# Side-chain edits in a minibinder against arsenate reductase

The target is arsenate reductase from Flavobacteriales.

Target sequence: MILIYHDPNSIESIECLNILKKNKKKHKIVKYLENPPTENKLKKIVNKLDIRPYNLIKTEDSLWKEHYQEFVKNEGDFEDIEYIKVLTEFPQLIRTPIVVEGKKAVLCDPPEKVFSFINE

Starting binder: GKAPKLKGKILDLTDKDGNKYIVPVKGEIIEESDDANKSKVKVRAYIIETGEKYSAIVPYNKAKKFMEEVFAQNSFDTVLELFKKFFAEN

Predicted structure:
Amino acid sequence: MILIYHDPNSIESIECLNILKKNKKKHKIVKYLENPPTENKLKKIVNKLDIRPYNLIKTEDSLWKEHYQEFVKNEGDFEDIEYIKVLTEFPQLIRTPIVVEGKKAVLCDPPEKVFSFINE
Amino acid sequence: GKAPKLKGKILDLTDKDGNKYIVPVKGEIIEESDDANKSKVKVRAYIIETGEKYSAIVPYNKAKKFMEEVFAQNSFDTVLELFKKFFAEN
Repeated sequence: MILIYHDPNSIESIECLNILKKNKKKHKIVKYLENPPTENKLKKIVNKLDIRPYNLIKTEDSLWKEHYQEFVKNEGDFEDIEYIKVLTEFPQLIRTPIVVEGKKAVLCDPPEKVFSFINE
Repeated sequence: GKAPKLKGKILDLTDKDGNKYIVPVKGEIIEESDDANKSKVKVRAYIIETGEKYSAIVPYNKAKKFMEEVFAQNSFDTVLELFKKFFAEN
């Protein structure tokens, strides 16, 4: 089962979802803004993505710029768990769309990366 | 030898009324010393909800002791008291 962490206000996320629909790929939409992922869920997601949690943060977002940018010069300034906690508190900061199937996860920005779940 | 880096923490605190506060705290070594405990550390804290910012330059051992004490807290009221004492004296 393909899961897509979808932001309905993001052009990239909408395009990613449309690619899944046009290719008739069965999927479930995760409304992470209404139901934020837990710390354990985010730990599993970043592990599947094979990235550091810092890299899942929308550092261009005004919330990050206003409150965090001055304190975080490098991702090593804080332990990874601190970044996970920020994302659980402010799910708007999670980079999306994230597409997950089993042990595979891809941050589909740009949206065409979702084809890795289609063009096996 | 060289003092180990002081990892920051983004505190999730609650006051007595149940209000939540997010408080980044960071210590950065800005000047190394032959005695690692005498290295100069810039300690900074920020209370996001109030906009209040705190900064002081202290010896490494004092920064480490303060940060360890603060990081053990879950109460905003206790942390705020610790901030006022530490940053007023330094």

All structures and binding outcomes here are computed predictions, not measurements.

## 1. K26L and I48L

With K26L and I48L, predicted affinity is lower than for the starting design, which remains the parent. Binder K26 packs against target F71, hydrogen-bonds to its backbone and forms a salt bridge with target D77. L26 keeps only packing on D77, and binder P24 also loses F71. L48, like the isoleucine, lies against target H67 and Y68. Poorer coverage of F71 may be the cost, though neither edit is isolated.

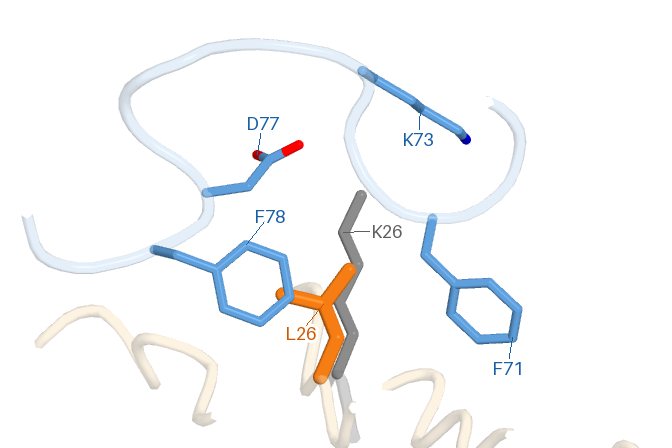
K26L near target F71 and D77, with the old side chain gray, the new one orange and target residues blue. Dashes in these pictures mark polar contacts in a single prediction; the text counts only contacts that most of the models share.

## 2. G8W and Y46L

Combining G8W and Y46L brings a large predicted loss. In the parent, the loop residue G8 makes a backbone-to-backbone hydrogen bond with target D77, while Y46 hydrogen-bonds to target H67 and rests against H67 and F71. The variant cannot be placed reliably on the target, so its contacts are unknown. Either bulk in the loop or removal of the tyrosine could be responsible.

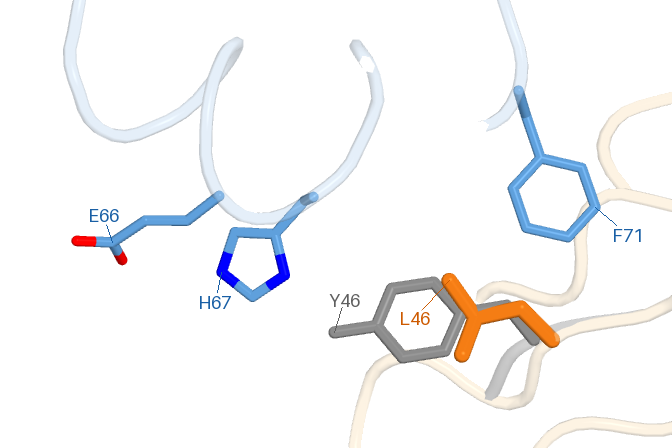
Y46L beside target E66, H67 and F71.

## 3. I48M

I48M is predicted to strengthen binding, and this variant becomes the parent. The binder's loop residue keeps its contacts with target H67 and Y68 and now reaches F90 too. Methionine is longer and more flexible than isoleucine, which probably helps it settle among these aromatic rings.

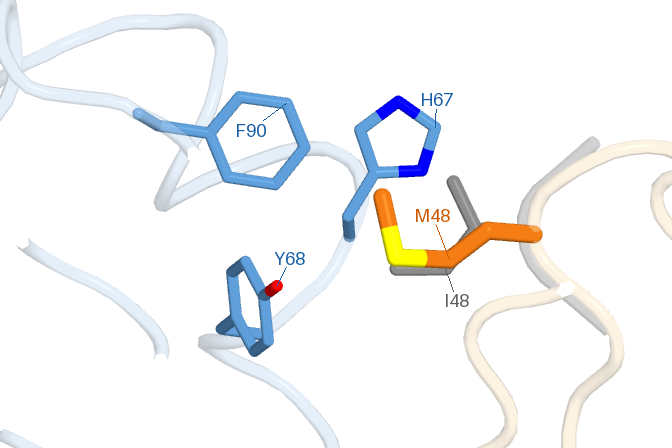
I48M with target H67, Y68 and F90.

## 4. K9S

Predicted affinity falls with K9S, so the edit is dropped. K9, on the binder's first strand, only grazes target F78 and E82, whereas serine hydrogen-bonds to E82. That added bond does not explain the loss; perhaps lysine's charge is useful near this acidic surface.

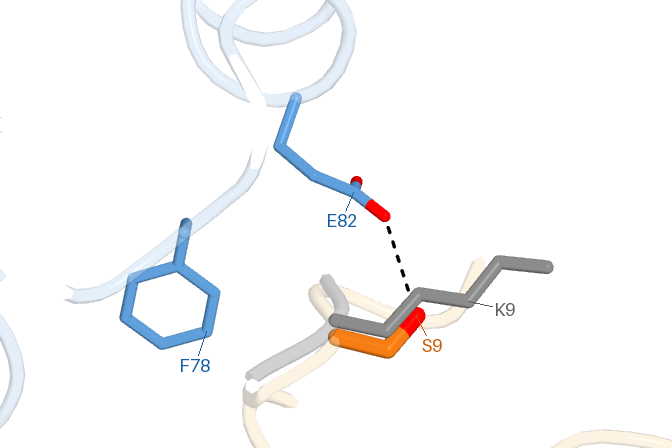
K9S near target F78 and E82.

## 5. K7H

Predicted binding is weaker with K7H, and the parent stays. From a binder loop, K7 hydrogen-bonds to the backbone of target G76 and lies along E79. Histidine merely brushes target D77 and E79. Binder K5 picks up a bond to G76, but apparently cannot make up for the long lysine at position 7.

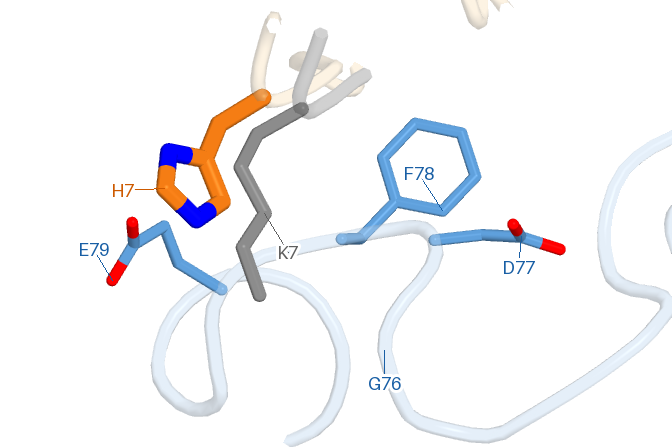
K7H beside target G76, D77 and E79.

## 6. K26I

K26I leaves predicted affinity about the same and is not kept. On the binder's second strand, isoleucine gives up the hydrogen bond to target F71 and the salt bridge to D77, yet packs against both residues. Binder R44 also ends up near the like-charged target K73. The earlier leucine lost F71, so packing there may matter more than lysine's polar bonds.

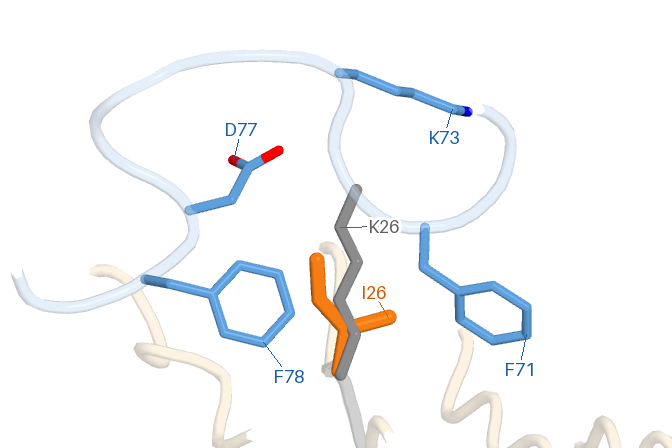
K26I with target F71, K73 and D77.

## 7. I22L and Y46F

Together, I22L and Y46F make predicted binding much weaker, and both are discarded. The parent's I22 sits against target E89 and F90, and its Y46 hydrogen-bonds to target H67. Leucine branches differently, and phenylalanine lacks the hydroxyl. Either difference could matter, but no dependable model of the complex emerges to separate them.

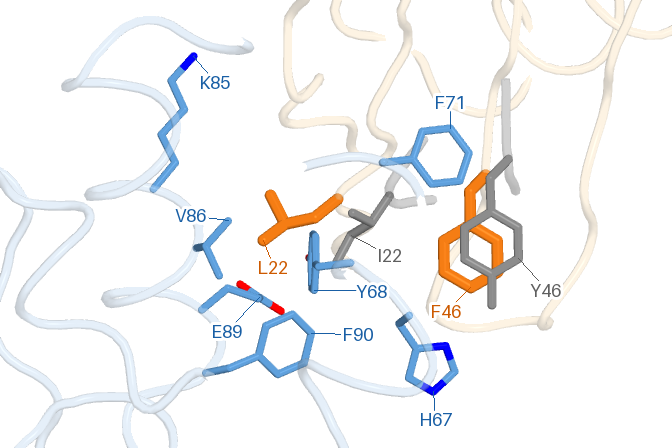
I22L and Y46F among target H67, F71, E89 and F90.

## 8. R44M and N74D

Predicted affinity rises with R44M and N74D, and both are carried forward. On the binder's third strand, M44 retains packing against target E70 and F71 while losing arginine's salt bridge and hydrogen bond to E70. Binder K5 gains a bond to the backbone of target G76. A nonpolar side chain may suit the F71 ring, but binder N74D could also contribute, despite having no stable target contact before or after.

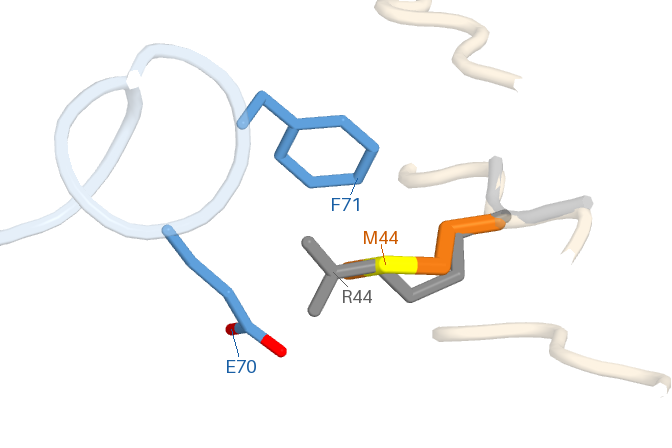
R44M next to target E70 and F71.

## 9. A45V and K53R

A45V with K53R produces essentially no change in predicted binding, so the parent stands. Binder position 45 skims target F71 with either side chain. On the fourth strand, R53 preserves lysine's salt bridge to target E70 and adds a hydrogen bond to the E66 backbone. Such bonds compete with water, which may explain the lack of benefit.

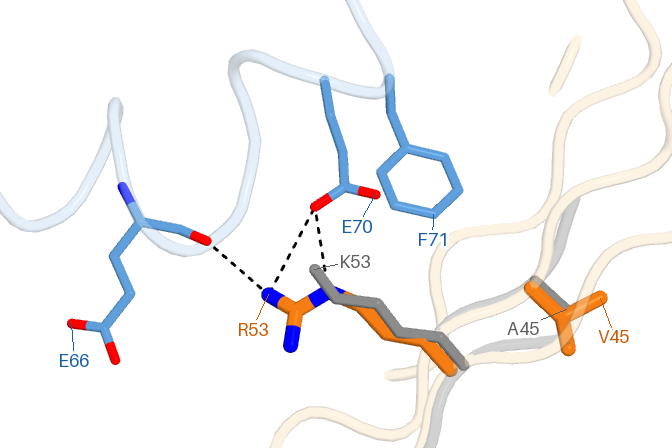
K53R and A45V with target E66, E70 and F71.

## 10. I22V

I22V is predicted to weaken binding greatly and is left behind. Isoleucine on the binder's second strand packs against target E89 and F90; valine, one carbon smaller, makes only glancing contact with target Y68 and E89. Binder D12 also comes close to E89, pairing negative charges. This single edit suggests that reaching the E89 and F90 patch is important.

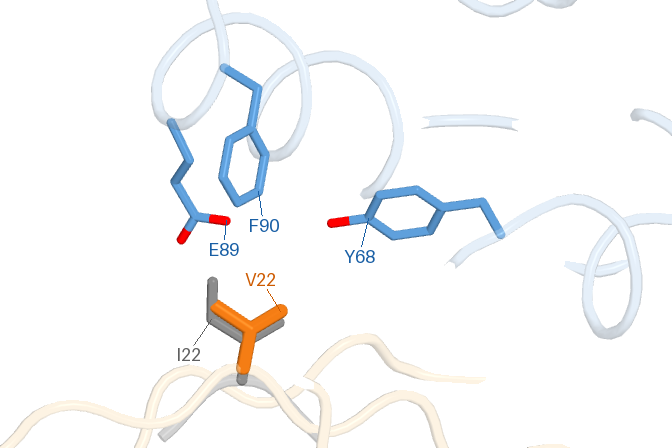
I22V near target Y68, E89 and F90.

## 11. D12Y and I22F

Predicted affinity is far lower with D12Y and I22F, and neither is retained. Binder Y12 packs against target K85, which aspartate hardly reached, and F22 still meets target E89 and F90. Binder E28 gains a salt bridge to target K73, while binder K5 loses its bond to target G76. These contacts do not account for so large a loss, though a rigid ring may fit position 22 poorly.

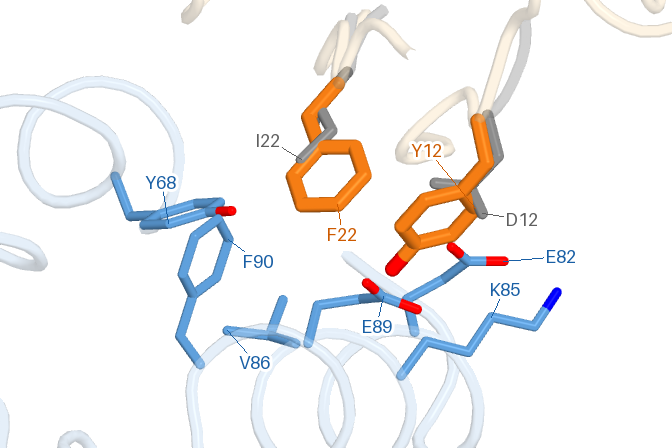
I22F and D12Y with target K85, E89 and F90.

## 12. K7D and A45Y

The variant carrying K7D and A45Y shows a large predicted loss, leaving the parent in place. Binder D7 loses the hydrogen bond to target G76 and the packing on F78, and sets a negative charge against E79. The salt bridge from binder K5 to target D77 also disappears. Y45, like alanine, scarcely meets target F71. Charge repulsion is a plausible cause, although the tyrosine cannot be cleared.

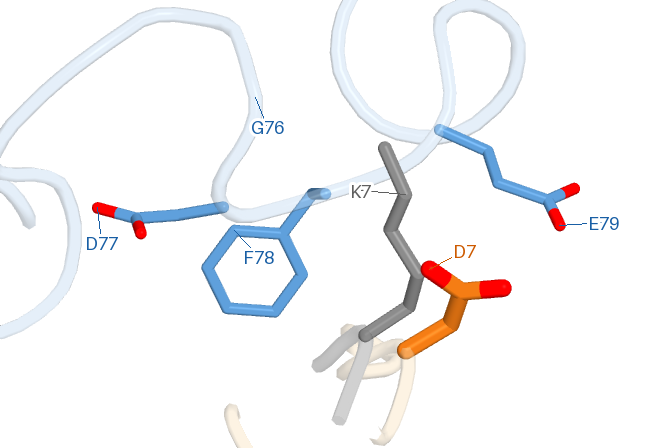
K7D beside target G76, F78 and E79.

## 13. P59L

With P59L, predicted affinity falls sharply, so proline stays. Neither side chain at this site on the binder's fourth strand holds a target contact. Even so, binder K26 loses its polar bonds to target F71 and D77, and binder K5 its bond to target G76. Binder K9 gains a salt bridge to target E82, and binder P24 meets target Y68. The proline may act indirectly, by shaping the binder's sheet.

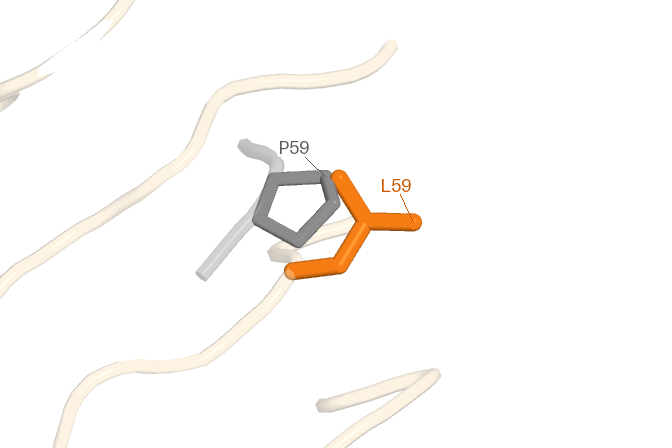
P59L, with the old binder laid onto the new pose and no target residue close enough to draw.

## 14. P24I and E69K

P24I and E69K give a predicted gain, and both enter the parent. On the binder's second strand, P24 touches only target F71, whereas I24 contacts Y68, F71 and F78. Binder helix position 69 has no lasting target contact in either form. Binder E28 gains a salt bridge to target K73, though binder D12 nears the like-charged target E89. Fuller packing in the aromatic cluster is a likely explanation, but P24I is not tested alone.

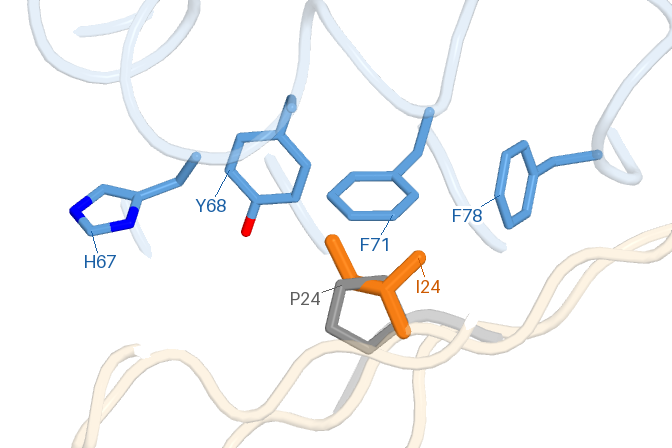
P24I among target Y68, F71 and F78.

## 15. K7Y and I10V

Predicted binding is weaker with K7Y and I10V, and the pair is set aside. Binder Y7 still lies against target F78 and E79 but lacks the bond to G76. Binder V10 keeps target F78 and its backbone hydrogen bond to E82, yet no longer reaches Y68. Either loss might outweigh the new packing of binder K9 on target E82.

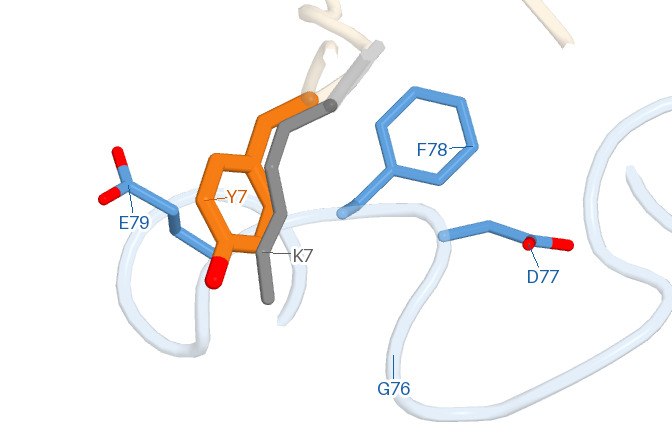
K7Y near target G76, F78 and E79.

## 16. I10M

Predicted affinity holds roughly level with I10M, which is not adopted. On the binder's first strand, methionine preserves the packing on target Y68 and F78 and the backbone bond to E82, and adds V86. The cost of ordering a more flexible side chain may offset that contact.

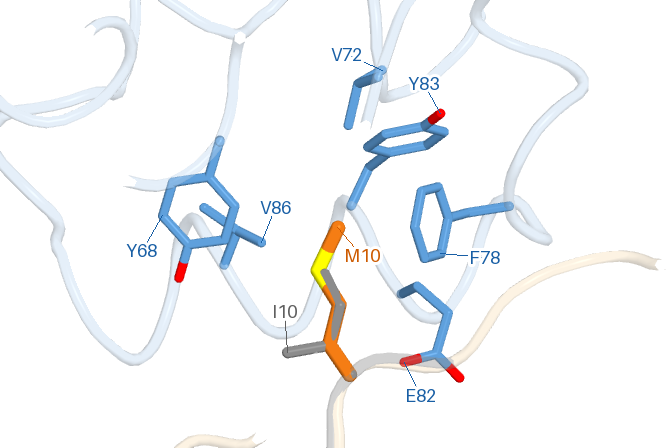
I10M with target Y68, F78, E82 and V86.

## The final design and what the target wants

The best design is variant 14, carrying P24I, R44M, I48M, E69K and N74D. Its predicted affinity is far higher than the starting binder's.

Final binder: GKAPKLKGKILDLTDKDGNKYIVIVKGEIIEESDDANKSKVKVMAYIMETGEKYSAIVPYNKAKKFMEKVFAQDSFDTVLELFKKFFAEN

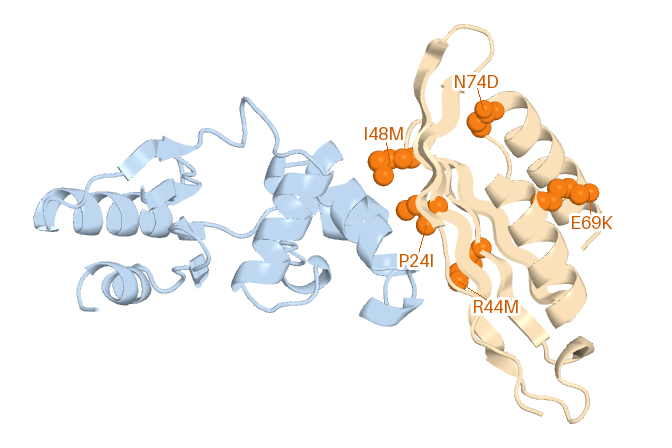
The whole final complex, with the target pale blue, the binder pale orange and side chains that differ from the start as orange spheres.

The predictions favor well-fitted nonpolar side chains over the target's aromatic Y68, F71, F78 and F90. On the binder, that means isoleucine at 22 and 24, methionine at 44 and 48, and either at 10. Single edits support I22 and M48, while I24 and M44 each arrived with a partner edit. Tyrosine is the safest choice at binder position 46, facing target H67, although it was only replaced in paired edits.

Around this patch, the predictions favor keeping binder K7 and K9 near the target's acidic stretch from D77 to E82, along with the backbone bonds from binder positions 8 and 10. Binder position 26 accepts lysine or isoleucine, both covering target F71, and 53 appears to accept lysine or arginine opposite target E70.

They disfavor shortening binder I22, replacing K7, and putting leucine in place of P59, even though it lies away from the target. An added hydrogen bond or contact is not enough by itself to raise predicted affinity.